# Reshaping a nanobody against a truncated hemoglobin

The target is the group 1 truncated hemoglobin from Actinomycetes.

Target sequence: MDPTLYDALGGREAIGAAVDGLYGRLLTDPETGPVFEGIDMPRLRNHMISFLAAALGSDLVYAGRDMGDAHAGLHITDRMFDRTAAHLEAVLAQLSVPEALVERVLITIAPLRAAIVHGNALV

Starting nanobody, numbered sequentially along the chain: EVQLVESGGGLVQPGGSLRLSCAASGFTFSNSPMSWVRQAPGKGLEWIGRINVDGSTDYNPSLESLVTISRDNSKNTLYLQMNSLRAEDTATYYCARNPFLSTDPSDISNFRVWGQGTTVTVSS

Structure prediction before any mutation:
């Protein structure tokens, strides 16, 4: 039995570091930064930590619906999702997460595109 | 450590052919879409094409007739075959790993993992 991805990454503290790095990159990226104008960033940070902790402990369906609700007013495009995923990939690598675990995290979040982008139907 | 190392560059005469190789290590090559990108002297980066995990390919339309991308997952190696080479094909050729969740294989602004490049000179 493999440990959960949550445990393999180092639990809540590691997830917090990854989320901090992710939003640092997103806020400074000219293509994604404007999406966060007017957003309560401390609240978003805490929500994202809780979401990723749950998702990486194998509750993807629940996290997907929660993620869609959290992003409903942001009008996220496929391109923005792509850039966000690339930033997450880079952050995990910068934190020295083994590449195999980085792949597993990205595979786990890939289905959330449909919920977040609003232009895609969940079938 | 993730590494991409290109080889096979050199001097070739116009009309000639050349096959470049890219050796990958430090990640699961067979799960990764891979691209070739080139940069002619004094020019910007030009995406050549991508080979996906299932072996399907997408090419820059302007180069499609001149290049073929292939992969050998048993050797963790990406290949670029170039034919009928011209002086304007003189460039440094890079292999790169596409971001895992990208929907546009040609958007090199998101590429994180690059090789050091191998130089191809097409000259008489």
């Amino acid at each position: 039995m493999d440990p959960t991805l949550y445990d393999a990454l180092g639990g809540r503290e590691a997830i917090g570091a990854a989320v901090d790095g992710l939003y640092g990159r997103l806020l400074t990226d000219p293509e994604t930064g404007p999406v966060f104008e007017g957003i309560d960033m401390p609240r978003l940070r805490n929500h994202m930590i809780s979401f990723l902790a749950a998702a990486l402990g194998s509750d993807l369906v629940y996290a997907g619906r929660d993620m869609g609700d959290a992003h409903a007013g942001l009008h996220i495009t496929d391109r923005m999702f792509d850039r966000t995923a690339a930033h997450l990939e880079a952050v995990l690598a910068q934190l020295s997460v083994p590449e195999a675990l980085v792949e597993r995290v990205l595979i786990t979040i890939a289905p959330l595109r449909a919920a977040i982008v609003h232009g895609n139907a969940l079938v | 450590e993730v590494q991409l190392v290109e080889s096979g560059g050199g001097l070739v005469q116009p009309g000639g052919s050349l096959r470049l190789s890219c050796a990958a290590s430090g990640f699961t090559f067979s799960n990764s879409p891979m691209s070739w990108v080139r940069q002619a002297p004094g020019k910007g980066l030009e995406w050549i094409g991508r080979i996906n995990v299932d072996g399907s390919t997408d090419y820059n339309p302007s180069l499609e007739s001149l290049v073929t991308i292939s992969r050998d997952n048993s050797k963790n190696t990406l290949y670029l075959q170039m034919n009928s080479l011209r002086a304007e094909d003189t460039a440094t050729y890079y292999c790169a790993r596409n971001p895992f969740l990208s929907t546009d294989p040609s958007d090199i602004s998101n590429f994180r993992v690059w090789g050091q490049g191998t130089t191809v000179t097409v000259s008489s």

All structures and binding effects described here are computed predictions, not experimental measurements.

## Round 1: G26S and D104N

The binder's G26, in CDR1, grazes target E99, and its D104, in CDR3, grazes target D82. Versus the starting design, the G26S/D104N variant is predicted to be the weaker binder, so the start remains the incumbent. The new residues stay just as peripheral, and the contacts don't explain the loss.

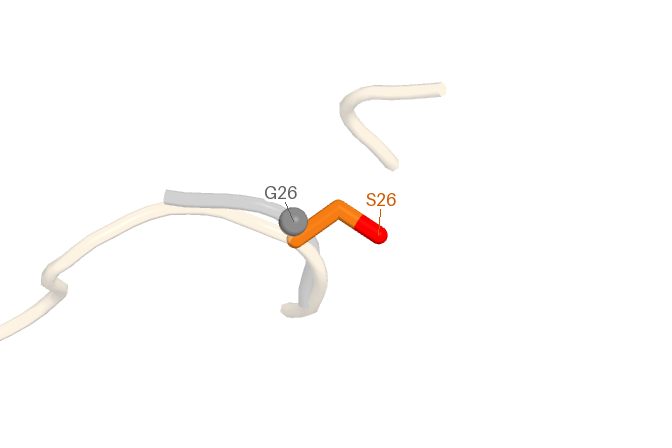
G26S, with the old residue gray and the new orange; target residues, blue in other close-ups, are too distant to draw. In every panel, a dashed line is a polar contact in that particular model; the text goes by what most predictions agree on, which may be fewer bonds.

## Round 2: P99R and L101F

In CDR3, P99 skims target A86 and E89, while L101 nestles among A85, L106, I109 and A110 and makes a backbone hydrogen bond to R113. After P99R and L101F, the binder is expected to show a large loss in affinity, and both are dropped. No reliable complex emerges. Added bulk may crowd this helical surface, or losing proline may loosen the loop.

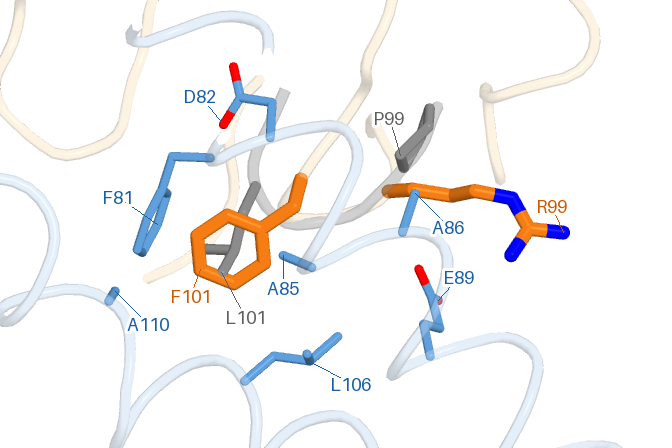
L101F and P99R beside target F81, D82, A85, A86, E89, L106 and A110.

## Round 3: L101W and D104V

The binder's L101 occupies that hydrophobic patch, and its D104 lies at the edge of target D82. Binding is modelled for L101W with D104V, which hurts it badly, so the incumbent stays. The variant cannot be placed with confidence. Both aromatic replacements suggest a site sized for leucine, although neither is tested alone.

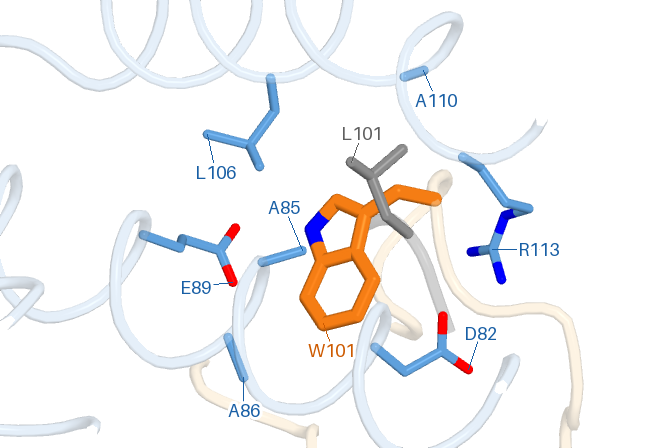
L101W among target D82, A85, A86, E89, L106, A110 and R113.

## Round 4: N110L

N110, in CDR3, hydrogen-bonds to target R83 and rests against R83 and A86. N110L is predicted to make a better binder, and it becomes the incumbent. Leucine gives up the hydrogen bond but still covers R83 and A86, and now reaches D82. The alanine methyl and the aliphatic stem of arginine probably suit a hydrocarbon better than an amide, which is costly to strip of water.

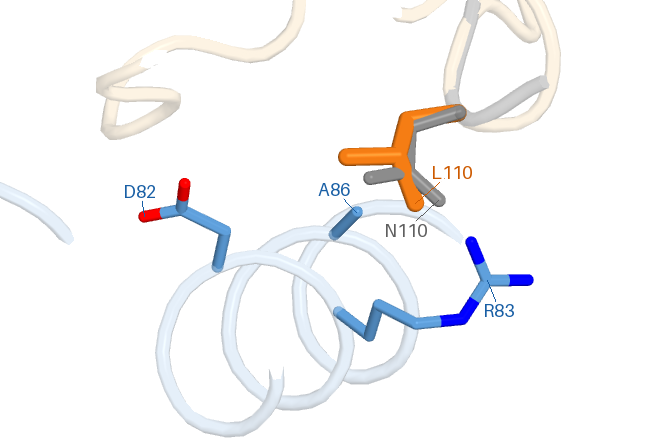
N110L against target D82, R83 and A86.

## Round 5: R97H and T103W

In CDR3, R97 forms salt bridges with target E89 and E99, and T103 hydrogen-bonds to target D82 through both backbone and side chain. Versus the incumbent, the R97H/T103W variant is predicted to be much weaker and is discarded. Its binding mode is unresolved. Histidine is mostly neutral and tryptophan trades a hydroxyl for bulk, so either could disrupt a polar anchor.

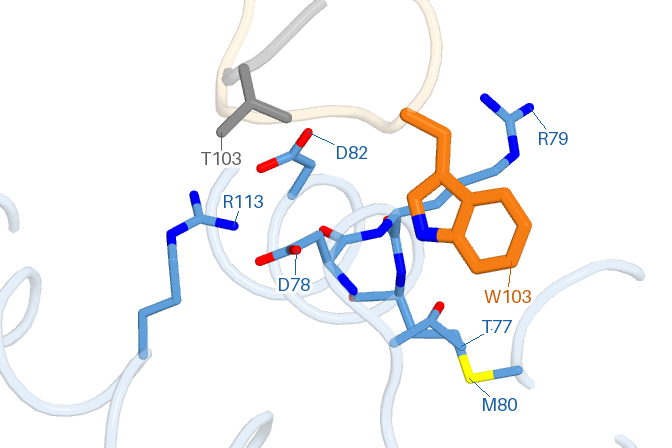
T103W overlaid on the incumbent's pose, near target D78, R79, D82 and R113.

## Round 6: G26Y and F100Y

The binder's G26 brushes target E99. F100, in CDR3, lies against target E103, L106 and I107, with a backbone hydrogen bond to E89. After G26Y and F100Y, predicted affinity is about level with the incumbent, which stays. Y26 remains marginal, while Y100 keeps the backbone bond and trades packing against I107 for E89. The site seems to tolerate the extra hydroxyl.

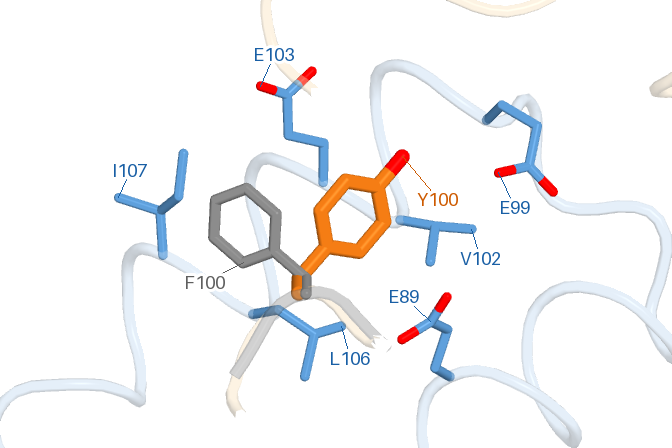
F100Y beside target E89, E99, V102, E103, L106 and I107.

## Round 7: S102M and F111I

In CDR3, S102 just reaches target D82, and F111 has no lasting target contact. Binding is modelled for S102M with F111I, which helps it, and both are carried forward.

M102 now leans on D82, while I111 stays off the interface. Elsewhere, binder L110 gains contact with target H87, and binder R112 loses its salt bridge to target E99. Methionine may add useful surface, or isoleucine may reseat the loop; their effects cannot be separated.

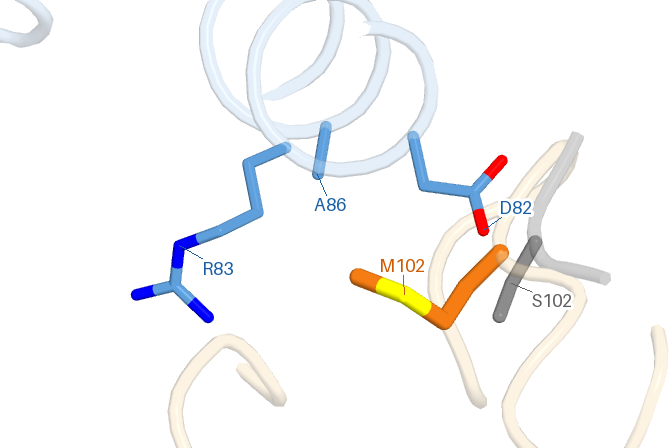
S102M near target D82, R83 and A86.

## Round 8: G26Y and D58N

The binder's G26 still only grazes target E99, and D58, in CDR2, makes no consistent contact. G26Y with D58N is predicted to make a better binder, and the pair joins the incumbent. Neither residue gains a contact, so the interface offers no explanation.

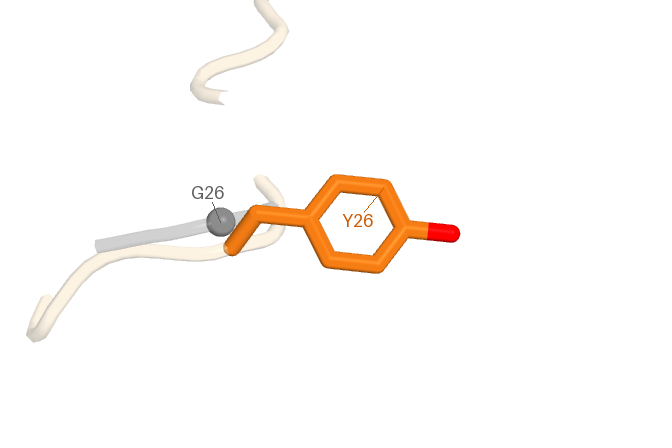
G26Y, with no target residue near enough to draw.

## Round 9: F100N and D107W

The binder's F100 covers target E103, L106 and I107, while D107, in CDR3, forms salt bridges with target R79 and R83. Versus the incumbent, the F100N/D107W variant is computed to be far weaker and is dropped. It has no dependable pose, plausibly because ring packing and charge pairing disappear together.

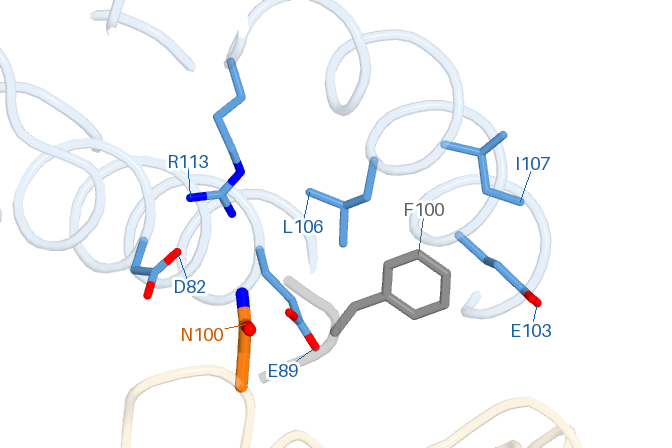
F100N overlaid on the incumbent's pose, near target E89, E103, L106 and I107.

## Round 10: T103Y and D107V

The binder's T103 hydrogen-bonds to target D82, and its D107 pairs with target R79 and R83. After T103Y and D107V, the binder is expected to lose affinity, so the incumbent stands.

Y103 keeps the backbone bond and meets target R113, but loses the side-chain bond. V107 hardly reaches R79. Binder D104 gains a backbone bond to D82, while binder L110 leaves target H87. The lost polar interactions probably outweigh the additions.

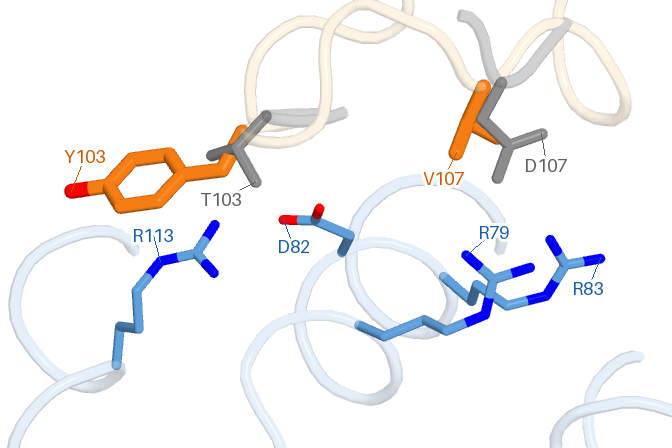
T103Y and D107V with target R79, D82, R83 and R113.

## Round 11: R97H and D107Q

The binder's R97 pairs with target E99, and its D107 with target R79 and R83. Binding is modelled for R97H with D107Q, which hurts it severely, and neither is kept. No trustworthy arrangement is found. Both replacements are polar, which suggests that polarity cannot substitute for charge at one or both sites.

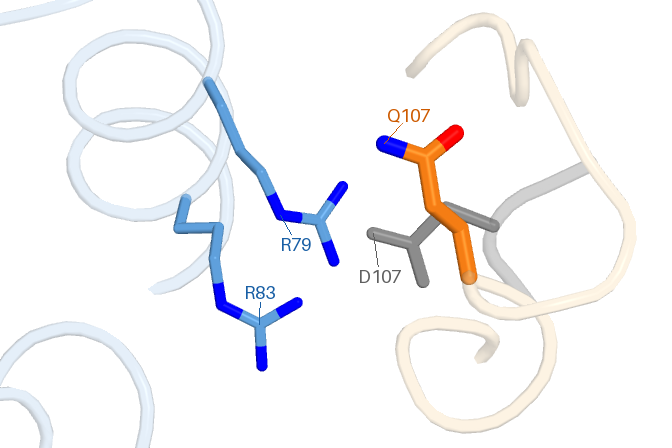
D107Q overlaid on the incumbent's pose, beside target R79 and R83.

## Round 12: F100S and L110H

The binder's F100 sits against target E103, L106 and I107, and its L110 against R83, A86 and H87. F100S with L110H is predicted to make a much poorer binder and is set aside. The pose is uncertain, but putting polar groups at both hydrophobic positions is a plausible cause.

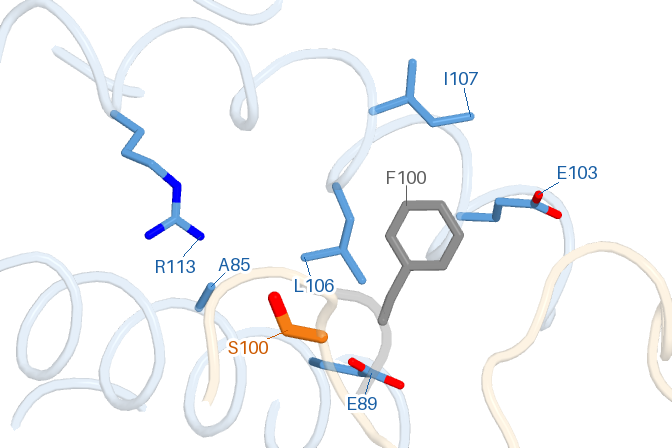
F100S overlaid on the incumbent's pose, near target E89, E103, L106 and I107.

## Round 13: M102I and L110Y

The binder's M102 leans on target D82, and its L110 on R83, A86 and H87. Versus the incumbent, the M102I/L110Y variant is predicted to be far weaker and is discarded. It cannot be positioned reliably. Tyrosine may be too large here, or branched isoleucine may strain the loop.

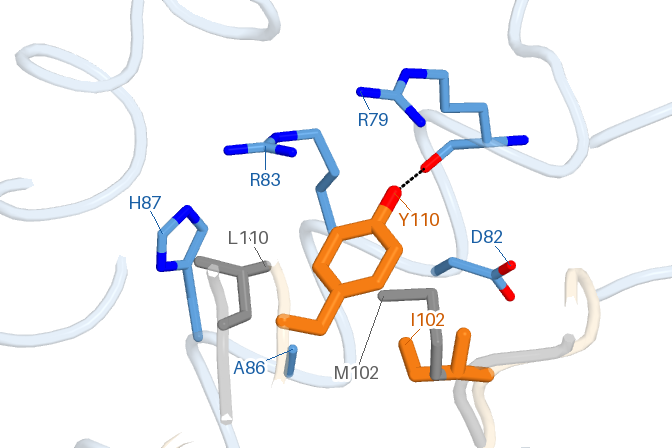
L110Y and M102I with target R79, D82, R83, A86 and H87.

## Round 14: Y26E and T103I

The binder's Y26 skims target E99, and its T103 hydrogen-bonds to target D82. After Y26E and T103I, predicted affinity falls, and the incumbent stays.

E26 remains peripheral, though it brings a like charge toward E99. I103 keeps the backbone bond and touches target D78 and R113, but loses the side-chain bond. As with tyrosine, new packing may not repay the loss of threonine's well-placed hydroxyl.

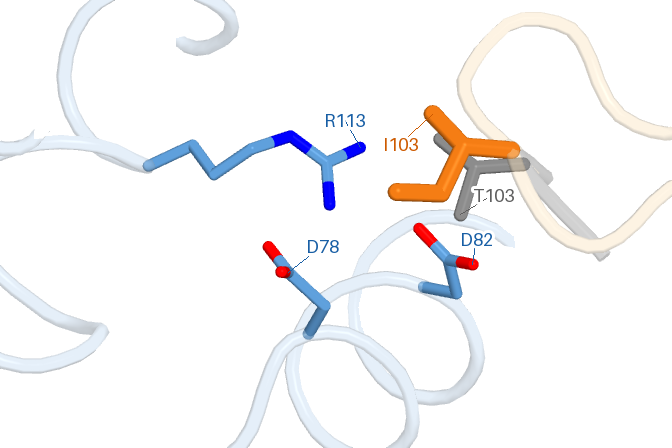
T103I with target D78, D82 and R113.

## Round 15: F100H and D107E

The binder's F100 contacts target E89, E103, L106 and I107, and its D107 bridges R79 and R83. Binding is modelled for F100H with D107E, which neither clearly helps nor hurts, so the incumbent is retained.

H100 keeps the backbone bond and L106 contact and adds a hydrogen bond to E89. E107 pairs only with R83 and approaches the like-charged target E31. Binder S109 loses its hydrogen bond to R83, and binder L110 leaves target H87. Gains and losses may roughly cancel.

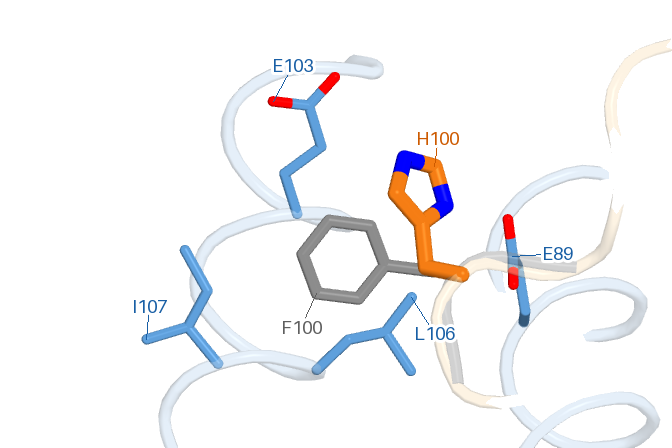
F100H with target E89, E103, L106 and I107.

## Round 16: F100H and L110G

The binder's F100 has those same contacts, and its L110 covers target R83, A86 and H87. F100H with L110G is predicted to make a far poorer binder and is dropped.

H100 again hydrogen-bonds to target E89, but G110 makes no lasting contact. Binder N31 also lets go of target E103, and binder R112 loses its salt bridge to E89. Since histidine is tolerated in round 15, removing leucine is the likelier cause.

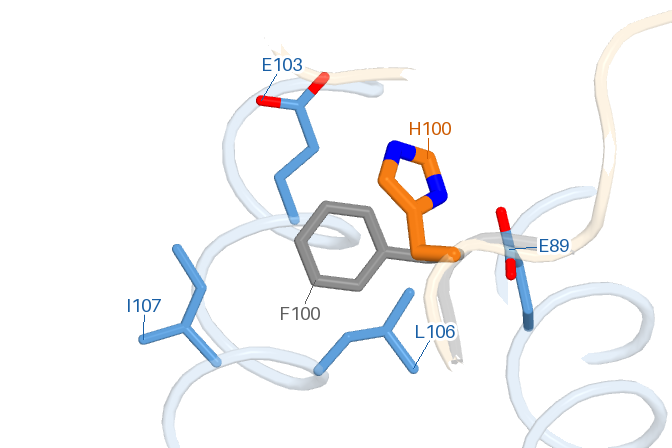
F100H in this variant, beside target E89, E103, L106 and I107.

## Round 17: F100P and R112L

Besides its ring contacts, the binder's F100 makes a backbone bond to target E89. R112, in CDR3, forms a salt bridge with that glutamate and rests on target A90. Versus the incumbent, the F100P/R112L variant is predicted to be much weaker and is rejected. No convincing complex results. Proline lacks a backbone NH and leucine lacks charge, so both may weaken the hold on E89.

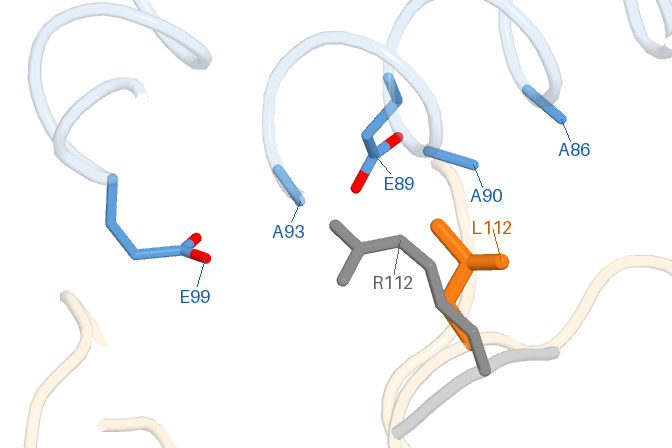
R112L overlaid on the incumbent's pose, near target A86, E89, A90, A93 and E99.

## What this target wants

The best design carries G26Y, D58N, S102M, N110L and F111I, and is predicted to bind far better than the start.

Final sequence: EVQLVESGGGLVQPGGSLRLSCAASYFTFSNSPMSWVRQAPGKGLEWIGRINVDGSTNYNPSLESLVTISRDNSKNTLYLQMNSLRAEDTATYYCARNPFLMTDPSDISLIRVWGQGTTVTVSS

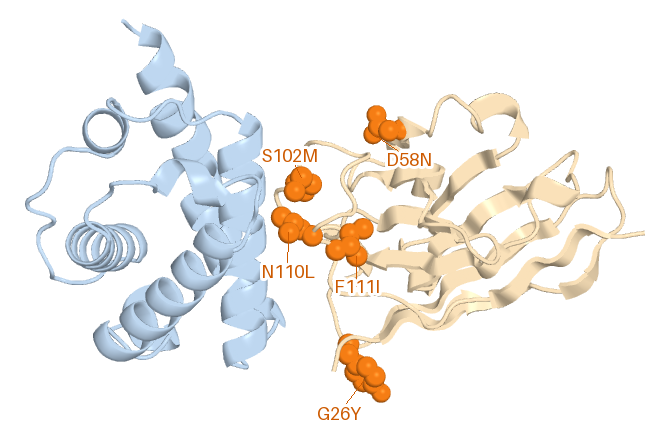
The final complex, with the target pale blue, the binder pale orange and the changed side chains as orange spheres.

The predictions favor a CDR3 that lays well-fitted hydrophobic side chains across the target's helices. Leucine at binder position 110, over target R83, A86 and H87, is the only gain traced to a single swap. Position 101 also appears to prefer leucine, and position 100 an aromatic ring, whether phenylalanine, tyrosine or histidine.

Around this core, they favor matched polar partners: binder T103 for target D82, an acid at 107 for target R79 and R83, and arginines at 97 and 112 for target E99 and E89. The binder's M102 with I111, and Y26 with N58, are supported only as pairs.

The predictions argue against bulky aromatics at 101 or 110, glycine or histidine at 110, and losing the aromatic ring at 100, the threonine at 103 or the complementary charges. These warnings come from paired swaps, so each position's share remains an inference.